A proline in a loop of the target, an arginine transporter from Alphaproteobacteria, is the landmark of this site. The starting antibody Fv gathers several side chains around it and also reaches the neighbouring helices.

Target sequence: MKTFAFAAALAVFSVPVIEAHAGPIESACLRSDRPGASRGLCGCIQNAADLTLTRGDQKQAARFFRDPHEAQEVRQSDRRRDAAFWERYRRFGATAEAFCS

Starting design: VH: QVQLVQSGAEVKKPGASVKVSCKASGYTTSLASIHWVRQAPGQGLEWMGYIVMHNGETKYHQNFKDRVTMTRDTSISTAYMELSRLRSDDTAVYYCARGDWFGGGSPGFDYWGQGTTVTVSS VL: DIVMSQSPSSLSASVGDRVTITCKSSQSLLYSRNGYYRLAWYQQKPGKSPKLLIYWAKFLQSGVPDRFSGSGSGTDFTLTISSLQPEDFATYYCQQFGSGTTFGQGTKLEIK

Predicted complex (target, then binder):
């Protein structure tokens, strides 16, 4: 009679936790030196961005965390594309203030 | 459109405390830091510290760390600065100022309160 | 603290003059993440709150006349008024925001 020793293999189920990657706004916010930047706040700001900005818009807005002068250039631009983006960006800002206060 | 409105002038005796308020209007300041800066008569500007409106995080200048407390009430968009154990050399105008935190603004103090005169005399 | 030294402490000038005020920091104000310098300039009139003029050493704040300009790098910075106007007589402060916050001692600009 041969007894088989059953080695219990720990079946670590790597259930892929399908989470959205940190979006460009959240990532830029967390890397900033701004007072109060935190995982909670930056995640909340990303949620506001998801409601108000396209992904392309979010990449442009993310640059403003590092380069605030680029934001001033876009705000003051006479180009129709920049004016349209700036209106969406202002709505994003208002949404973030409403959600994340 | 953003406006910071501070509480009125105060006269205090040495050893007392003073609490100055700074109310933001025009839109919310929940994403902004509020800084406190004082100016003694005929002197320059002296930074005291800041509070982050959304979470209450503070940073104090070392010279004030033991005597200053900064708080806020987000329901009325108001920041407070309390300075204890007042001395005659605490006589100054106390300003609140907003650092533009949200994206597209400047990194300097773009909005200032009107100032609150605090006089400390025996 | 980073020490900020302004020069001159005061000056007299006439309307129409070109005016230069300097500010030196005890350490570099370079912010390596964007290549700009962590320096601002303010104007203050008697009995009034300071007003932001220049941010990141060289960019003009919205609503500020373009006769104001900022320049400099490293530890040496300059505010220039290209053609002085009557409303420009005030005290001017530089501010570093790289390590805590420190103001220069101020430069009083008076009418000659």
């Amino acid at each position: 009679m041969k007894t088989f020793a059953f080695a219990a293999a720990l079946a670590v189920f790597s259930v892929p936790v399908i989470e959205a990657h940190a979006g460009p706004i959240e990532s830029a916010c967390l890397r900033s030196d701004r007072p109060g930047a935190s995982r909670g706040l930056c995640g909340c700001i990303q949620n506001a961005a998801d409601l108000t900005l396209t992904r392309g818009d979010q990449k442009q807005a993310a640059r403003f965390f590092r380069d605030p002068h680029e934001a001033q250039e876009v705000r003051q631009s006479d180009r129709r594309r920049d004016a349209a983006f700036w209106e969406r960006y202002r709505r994003f800002g208002a949404t973030a203030e409403a959600f994340c206060s | 459109q953003v406006q910071l409105v501070q509480s009125g002038a105060e006269v205090k005796k040495p050893g007392a405390s003073v609490k100055v308020s700074c109310k933001a209007s025009g839109y919310t300041t929940s994403l902004a830091s509020i800084h406190w800066v004082r100016q003694a008569p005929g002197q320059g500007l002296e930074w005291m510290g800041y509070i982050v409106m959304h979470n209450g995080e503070t940073k104090y200048h070392q010279n004030f760390k033991d005597r200053v407390t900064m708080t806020r009430d987000t329901s009325i968009s108001t920041a407070y600065m309390e300075l204890s154990r007042l001395r005659s050399d605490d006589t100054a105008v106390y300003y609140c100022a907003r650092g533009d935190w949200f994206g597209g603004g400047s990194p300097g103090f773009d909005y200032w309160g009107q100032g609150t005169t605090v006089t400390v005399s025996s | 603290d980073i020490v900020m030294s302004q020069s001159p402490s005061s000056l007299s000038a006439s309307v129409g003059d070109r005016v230069t005020i300097t500010c030196k920091s005890s350490q570099s104000l370079l912010y390596s993440r964007n290549g700009y310098y962590r320096l601002a300039w303010y104007q203050q009139k008697p009995g009034k709150s300071p007003k932001l003029l220049i941010y990141w050493a060289k960019f003009l704040q919205s609503g500020v006349p373009d006769r104001f300009s900022g320049s400099g790098s490293g530890t040496d910075f300059t505010l220039t008024i290209s053609s002085l106007q009557p409303e420009d007589f005030a005290t001017y402060y530089c501010q570093q925001f790289g390590s805590g916050t420190t103001f220069g001692q101020g430069t009083k600009l008076e009418i000659k």

Every structure and outcome here is a computed prediction, and none comes from an experiment. Binder residues are marked HC (heavy chain) or LC (light chain), and unmarked residues belong to the target. Numbering runs sequentially along each chain.

## Candidate 1: LC Arg33Gln

With LC Arg33Gln in CDR-L1, predicted affinity holds steady. The arginine forms a salt bridge with Asp33 and a hydrogen bond to the Arg31 backbone, whereas glutamine only grazes Arg31 and Arg66. A new backbone hydrogen bond from HC Thr28 to Glu97 may offset the loss. The starting design remains the current lead.

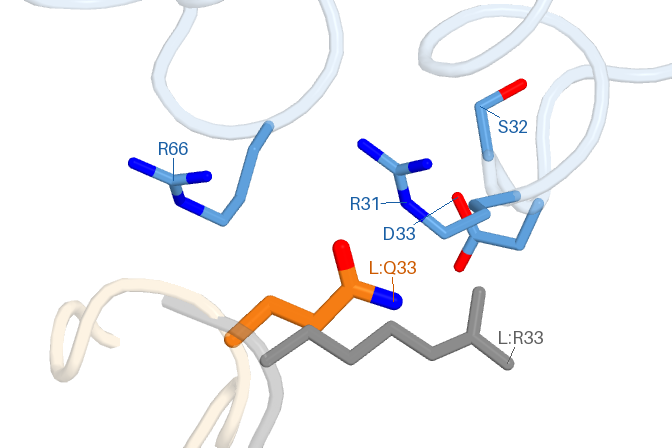
LC Arg33Gln, with the old side chain in gray, the new one in orange, and target residues Arg31, Ser32, Asp33 and Arg66 in blue. Throughout, dashed lines are the polar contacts of just the one model drawn; a bond that most other predictions lack is treated as absent in the text.

## Candidate 2: HC Gly103Leu

After HC Gly103Leu in CDR-H3, affinity is expected to increase. Glycine, lacking a side chain, hardly reaches Arg34 and Tyr89, while leucine rests against Tyr89. The added nonpolar contact seems to outweigh a lost hydrogen bond from HC Trp101 to the backbone of Pro35, the landmark proline. The swap is kept.

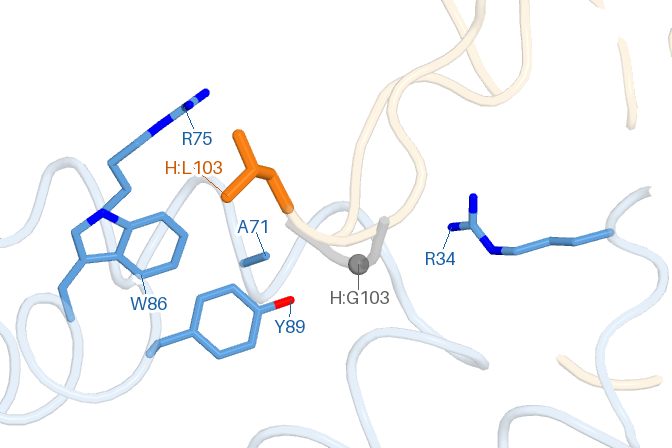
HC Gly103Leu with Arg34, Ala71, Arg75, Trp86 and Tyr89.

## Candidate 3: HC Ser33Thr

Relative to the current lead, HC Ser33Thr in CDR-H1 is predicted to bind better, and it is carried forward. Threonine actually makes less contact with Pro35 than serine does, so the benefit may be indirect. HC Thr29 gains a hydrogen bond to Glu97, and HC Phe102 meets Cys29 and Arg34 while losing its backbone bond to Tyr89. HC Trp101 stops leaning on Arg34 and Ile45.

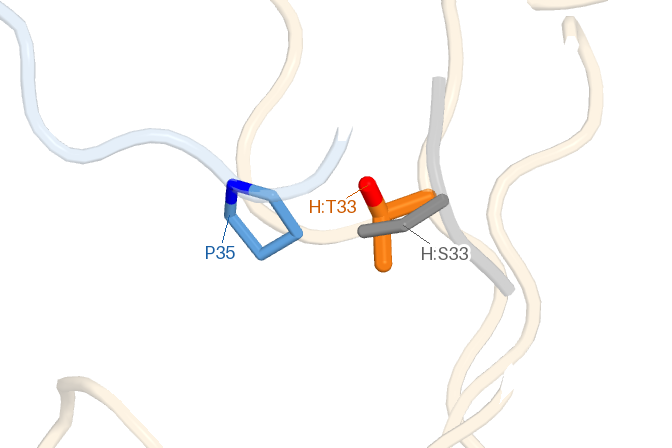
HC Ser33Thr beside Pro35.

## Candidate 4: HC Asp100Glu

Once HC Asp100Glu is introduced into CDR-H3, modelled binding is neither tighter nor weaker. Aspartate lies against Pro35, and the longer glutamate trades that contact for a salt bridge with Arg34. Glu97 also changes hydrogen-bond partners, from HC Thr29 to the HC Leu31 backbone. These exchanges appear to cancel, and the swap is dropped.

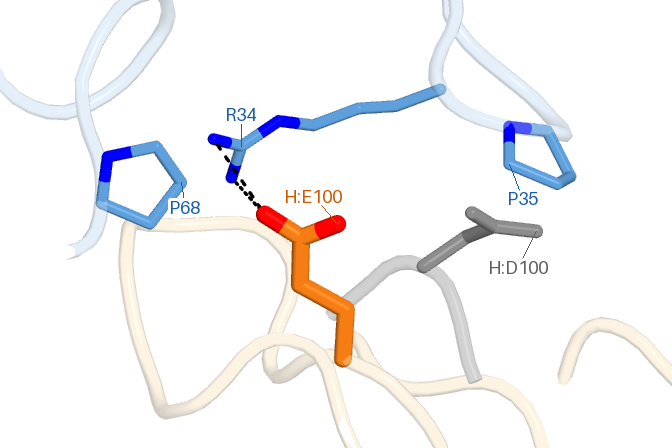
HC Asp100Glu with Arg34, Pro35 and Pro68.

## Candidate 5: HC Thr28Leu and HC Ala32Val

If HC Thr28Leu and HC Ala32Val enter CDR-H1 together, predicted binding improves. Leucine settles against Glu97, which threonine only brushes, while neither residue at HC position 32 keeps a lasting target contact. HC Tyr27 gains contact with Gly93 and a hydrogen bond to the Arg90 backbone, and the HC Leu31 backbone replaces HC Thr29 in bonding to Glu97. Both swaps are kept, though this candidate cannot divide the credit.

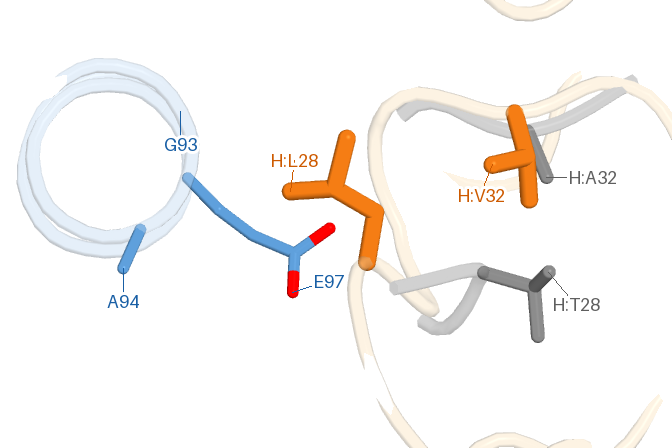
HC Thr28Leu and HC Ala32Val with Gly93, Ala94 and Glu97, the old binder overlaid on the new pose.

## Candidate 6: HC Tyr27Val

With HC Tyr27Val in CDR-H1, predicted affinity falls. Tyrosine lies across Arg90 and Gly93 and hydrogen-bonds to the Arg90 backbone. Valine, short and without a hydroxyl, presumably cannot reach this helix, and the HC Leu31 backbone bond to Glu97 disappears too. Tyrosine stays.

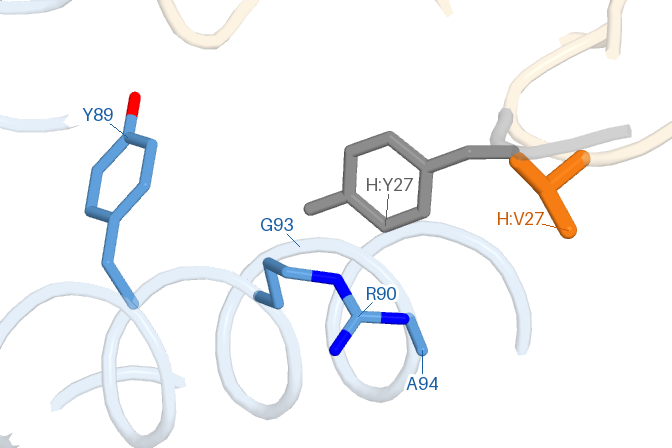
HC Tyr27Val with Tyr89, Arg90, Gly93 and Ala94.

## Candidate 7: HC Val52Ala

After HC Val52Ala in CDR-H2, affinity is expected to decrease. Valine covers Pro35 and Gly36, but alanine only skims the proline. The nonpolar ring probably needs the fuller cover, and renewed contact from HC Thr33 does not make up for it. The current lead keeps valine.

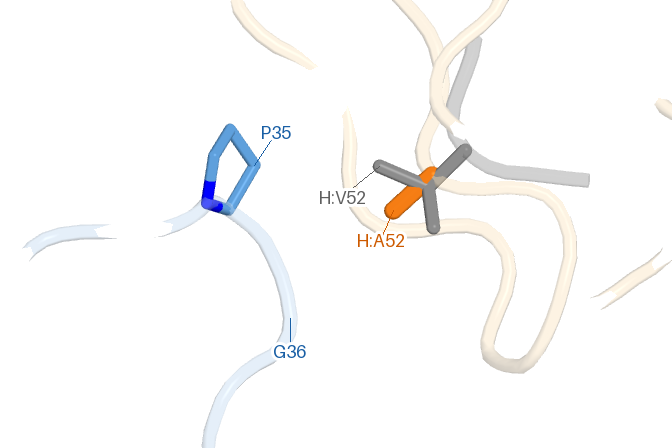
HC Val52Ala beside Pro35 and Gly36.

## Candidate 8: LC Tyr36Phe

Relative to the current lead, LC Tyr36Phe in CDR-L1 is predicted to bind about the same. Tyrosine has only a glancing contact with Asp67 at this stage, and phenylalanine leans on His69 instead. Heavy-chain changes may balance out: HC Phe102 gains Pro35 and Gly36, for instance, while HC Tyr27 loses its bond to Arg90. The swap is set aside.

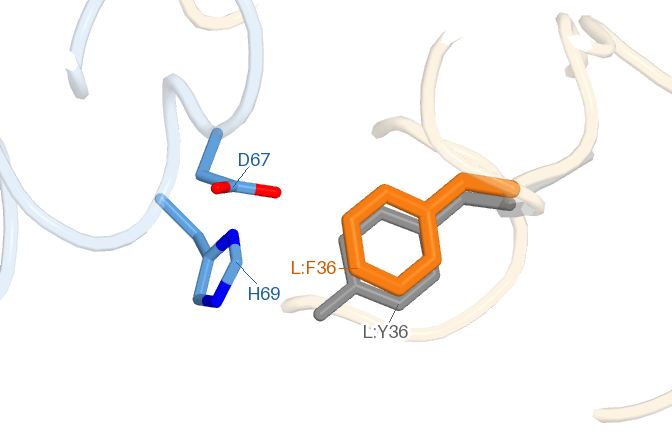
LC Tyr36Phe with Asp67 and His69.

## Candidate 9: HC Leu31Asp

Once HC Leu31Asp is introduced into CDR-H1, modelled binding becomes far weaker. Leucine nestles against Ala96 and Glu97, with its backbone hydrogen-bonded to the latter. The variant cannot be placed reliably on the target, so its contacts are unknown. Plausibly, aspartate both removes nonpolar contact and repels Glu97. Leucine is retained.

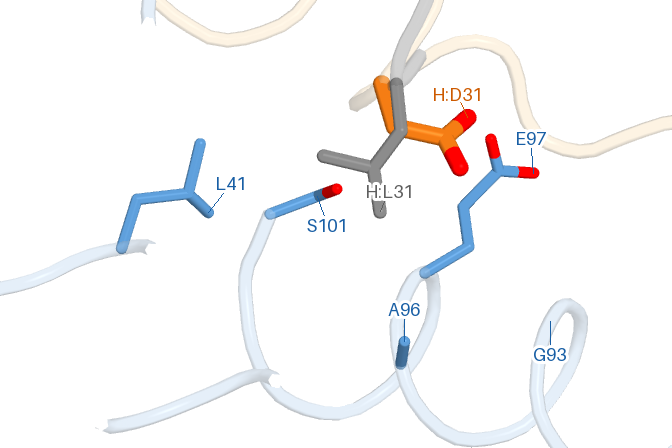
HC Leu31Asp overlaid on the earlier design's pose, with Leu41, Gly93, Ala96, Glu97 and Ser101.

## Candidate 10: HC Leu28Thr

If HC Leu28Thr restores the original CDR-H1 residue, predicted binding weakens greatly. Threonine scarcely reaches Glu97, HC Ser30 loses contact with it, and the hydrogen bonds from HC Tyr27 to Arg90 and HC Leu31 to Glu97 vanish, although HC Thr29 regains its bond. Because HC Val32 is still present, this isolates the leucine, which may help seat the whole loop. It stays in the current lead.

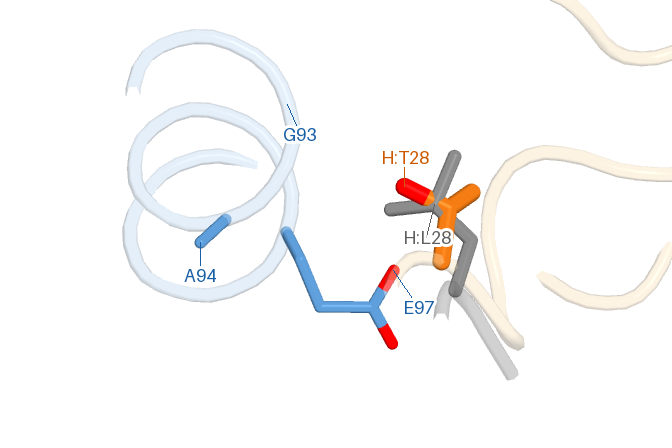
HC Leu28Thr with Gly93, Ala94 and Glu97.

## Candidate 11: HC Thr33Arg and LC Arg33Phe

With HC Thr33Arg in CDR-H1 and LC Arg33Phe in CDR-L1, predicted affinity falls sharply. The binder adopts a different pose, in which HC Arg33 finds no stable partner in place of threonine's faint contact with Pro35. LC Phe33 meets the nonpolar Leu41 and Ile45, giving up arginine's bonds to Arg31 and Asp33. Neither swap can be blamed alone, and neither is kept.

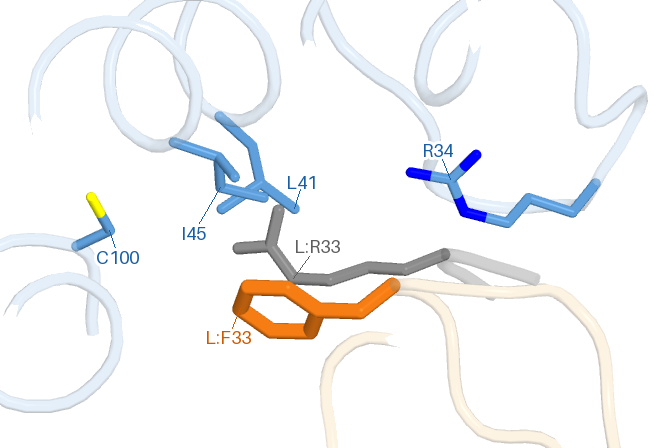
LC Arg33Phe with Arg34, Leu41, Ile45 and Cys100, the old binder overlaid on the new pose.

## Candidate 12: LC Asn34Gln

After LC Asn34Gln in CDR-L1, affinity is expected to decrease. Both amides touch Arg66, but only asparagine hydrogen-bonds to its backbone, suggesting that glutamine's extra methylene spoils the geometry. LC Tyr31 also loses its bond to Asp33, and new CDR-H3 contacts with Ala37, Pro68 and Gln72 do not compensate. Asparagine remains.

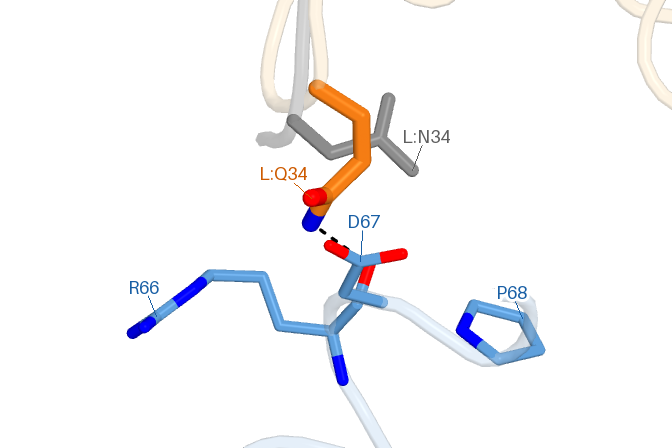
LC Asn34Gln with Arg66, Asp67 and Pro68.

## Candidate 13: LC Trp56Tyr

Relative to the current lead, LC Trp56Tyr in CDR-L2 is predicted to bind better, and it is adopted. Either ring sits against Pro68, so that contact does not explain the gain. The smaller ring may make room for CDR-H3, since HC Pro107 now meets Pro68 and HC Ser106 hydrogen-bonds to Gln72. Meanwhile HC Ser30 eases away from Glu97, and HC Val52 from Gly36.

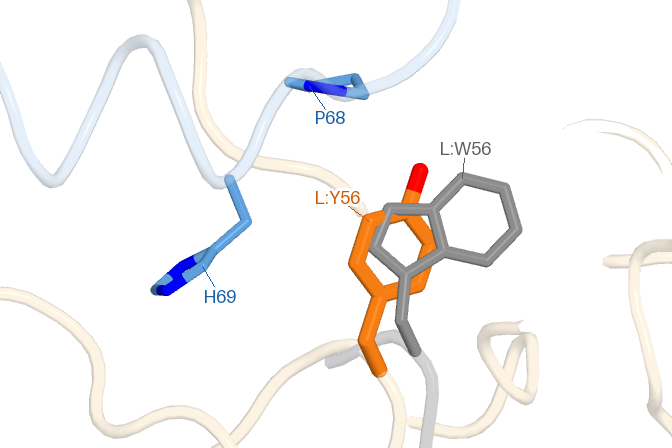
LC Trp56Tyr beside Pro68 and His69.

## Candidate 14: HC Leu103Lys

Once HC Leu103Lys is introduced into CDR-H3, modelled binding is about unchanged. Leucine by now rests on Phe92 and Gly93. Lysine lies along Arg34, Phe64 and Pro68, and its backbone bonds to Tyr89. Its long hydrocarbon stem may stand in for leucine, with any gain offset by placing a positive charge near Arg34. Leucine stays.

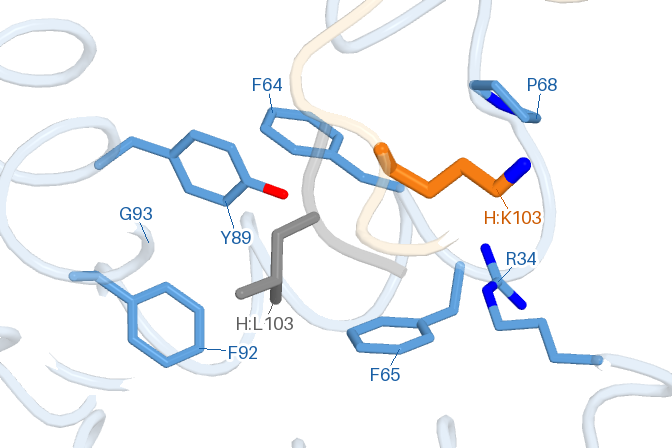
HC Leu103Lys with Arg34, Phe64, Pro68, Tyr89, Phe92 and Gly93.

## Candidate 15: LC Tyr31His and LC Ser62Tyr

If LC Tyr31His in CDR-L1 is combined with LC Ser62Tyr in CDR-L2, predicted binding stays about the same. Histidine preserves the hydrogen bond to Asp33 but loses the snug fit against it. LC Tyr62 spreads over Arg75 and Gln76, which serine only grazes. The swaps may cancel or may each matter little, and both are dropped.

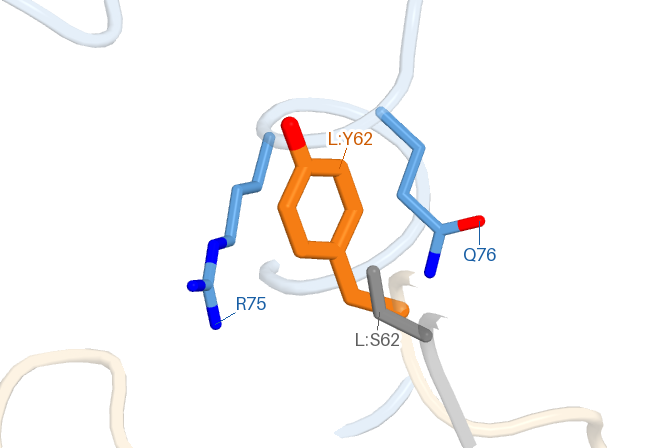
LC Ser62Tyr beside Arg75 and Gln76.

## Candidate 16: LC Tyr55Asp

With the framework swap LC Tyr55Asp, predicted affinity falls steeply. Tyrosine hydrogen-bonds to His69 and lies against His69 and Gln72, whereas aspartate, apparently too short, holds neither. The contacts of HC Ser106 with Gln72 and HC Pro107 with Pro68 go as well, suggesting that the ring also supports CDR-H3. The current lead is unchanged.

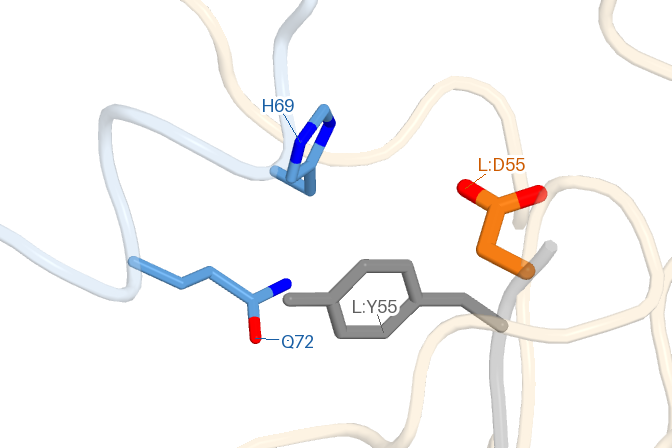
LC Tyr55Asp with His69 and Gln72.

## What the target favors

The best design overall carries HC Thr28Leu, HC Ala32Val, HC Ser33Thr, HC Gly103Leu and LC Trp56Tyr. It is predicted to bind far better than the start, and its interface is modelled with confidence.

Final design: VH: QVQLVQSGAEVKKPGASVKVSCKASGYLTSLVTIHWVRQAPGQGLEWMGYIVMHNGETKYHQNFKDRVTMTRDTSISTAYMELSRLRSDDTAVYYCARGDWFLGGSPGFDYWGQGTTVTVSS VL: DIVMSQSPSSLSASVGDRVTITCKSSQSLLYSRNGYYRLAWYQQKPGKSPKLLIYYAKFLQSGVPDRFSGSGSGTDFTLTISSLQPEDFATYYCQQFGSGTTFGQGTKLEIK

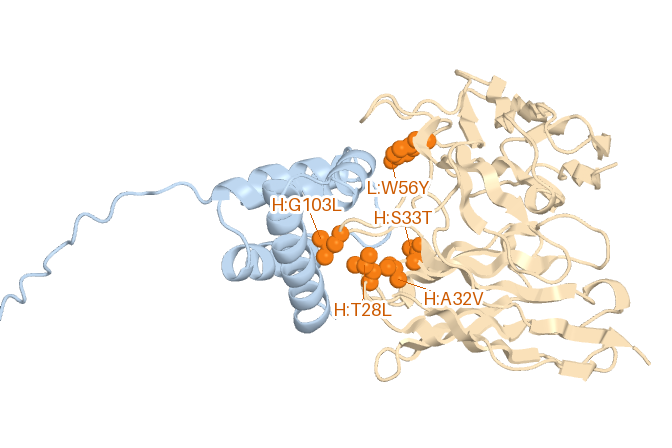
The final complex, with the target in pale blue, the binder in pale orange, and side chains that differ from the start as orange spheres.

Along the helix from Arg90 to Glu97, the predictions favor sizeable side chains with nonpolar surface: HC Tyr27, HC Leu28 and HC Leu31. HC Leu28 may act through loop shape, as it is not among the final design's steady contacts. At HC position 103, leucine outperforms glycine, and lysine does about as well as leucine. Around Pro35, the favored residues are the compact, branched HC Thr33 and HC Val52.

On the light chain, the predictions favor LC Tyr55 and LC Tyr56 against Pro68, His69 and Gln72, and the short amide of LC Asn34 at the Arg66 backbone. Salt bridges appear less decisive, since neither adding one to Arg34 nor removing one from Asp33 shifts predicted binding much. The changes to avoid are shortening HC Tyr27, HC Leu28 or HC Val52, lengthening LC Asn34, pairing HC Arg33 with LC Phe33, and putting aspartate in place of HC Leu31 or LC Tyr55.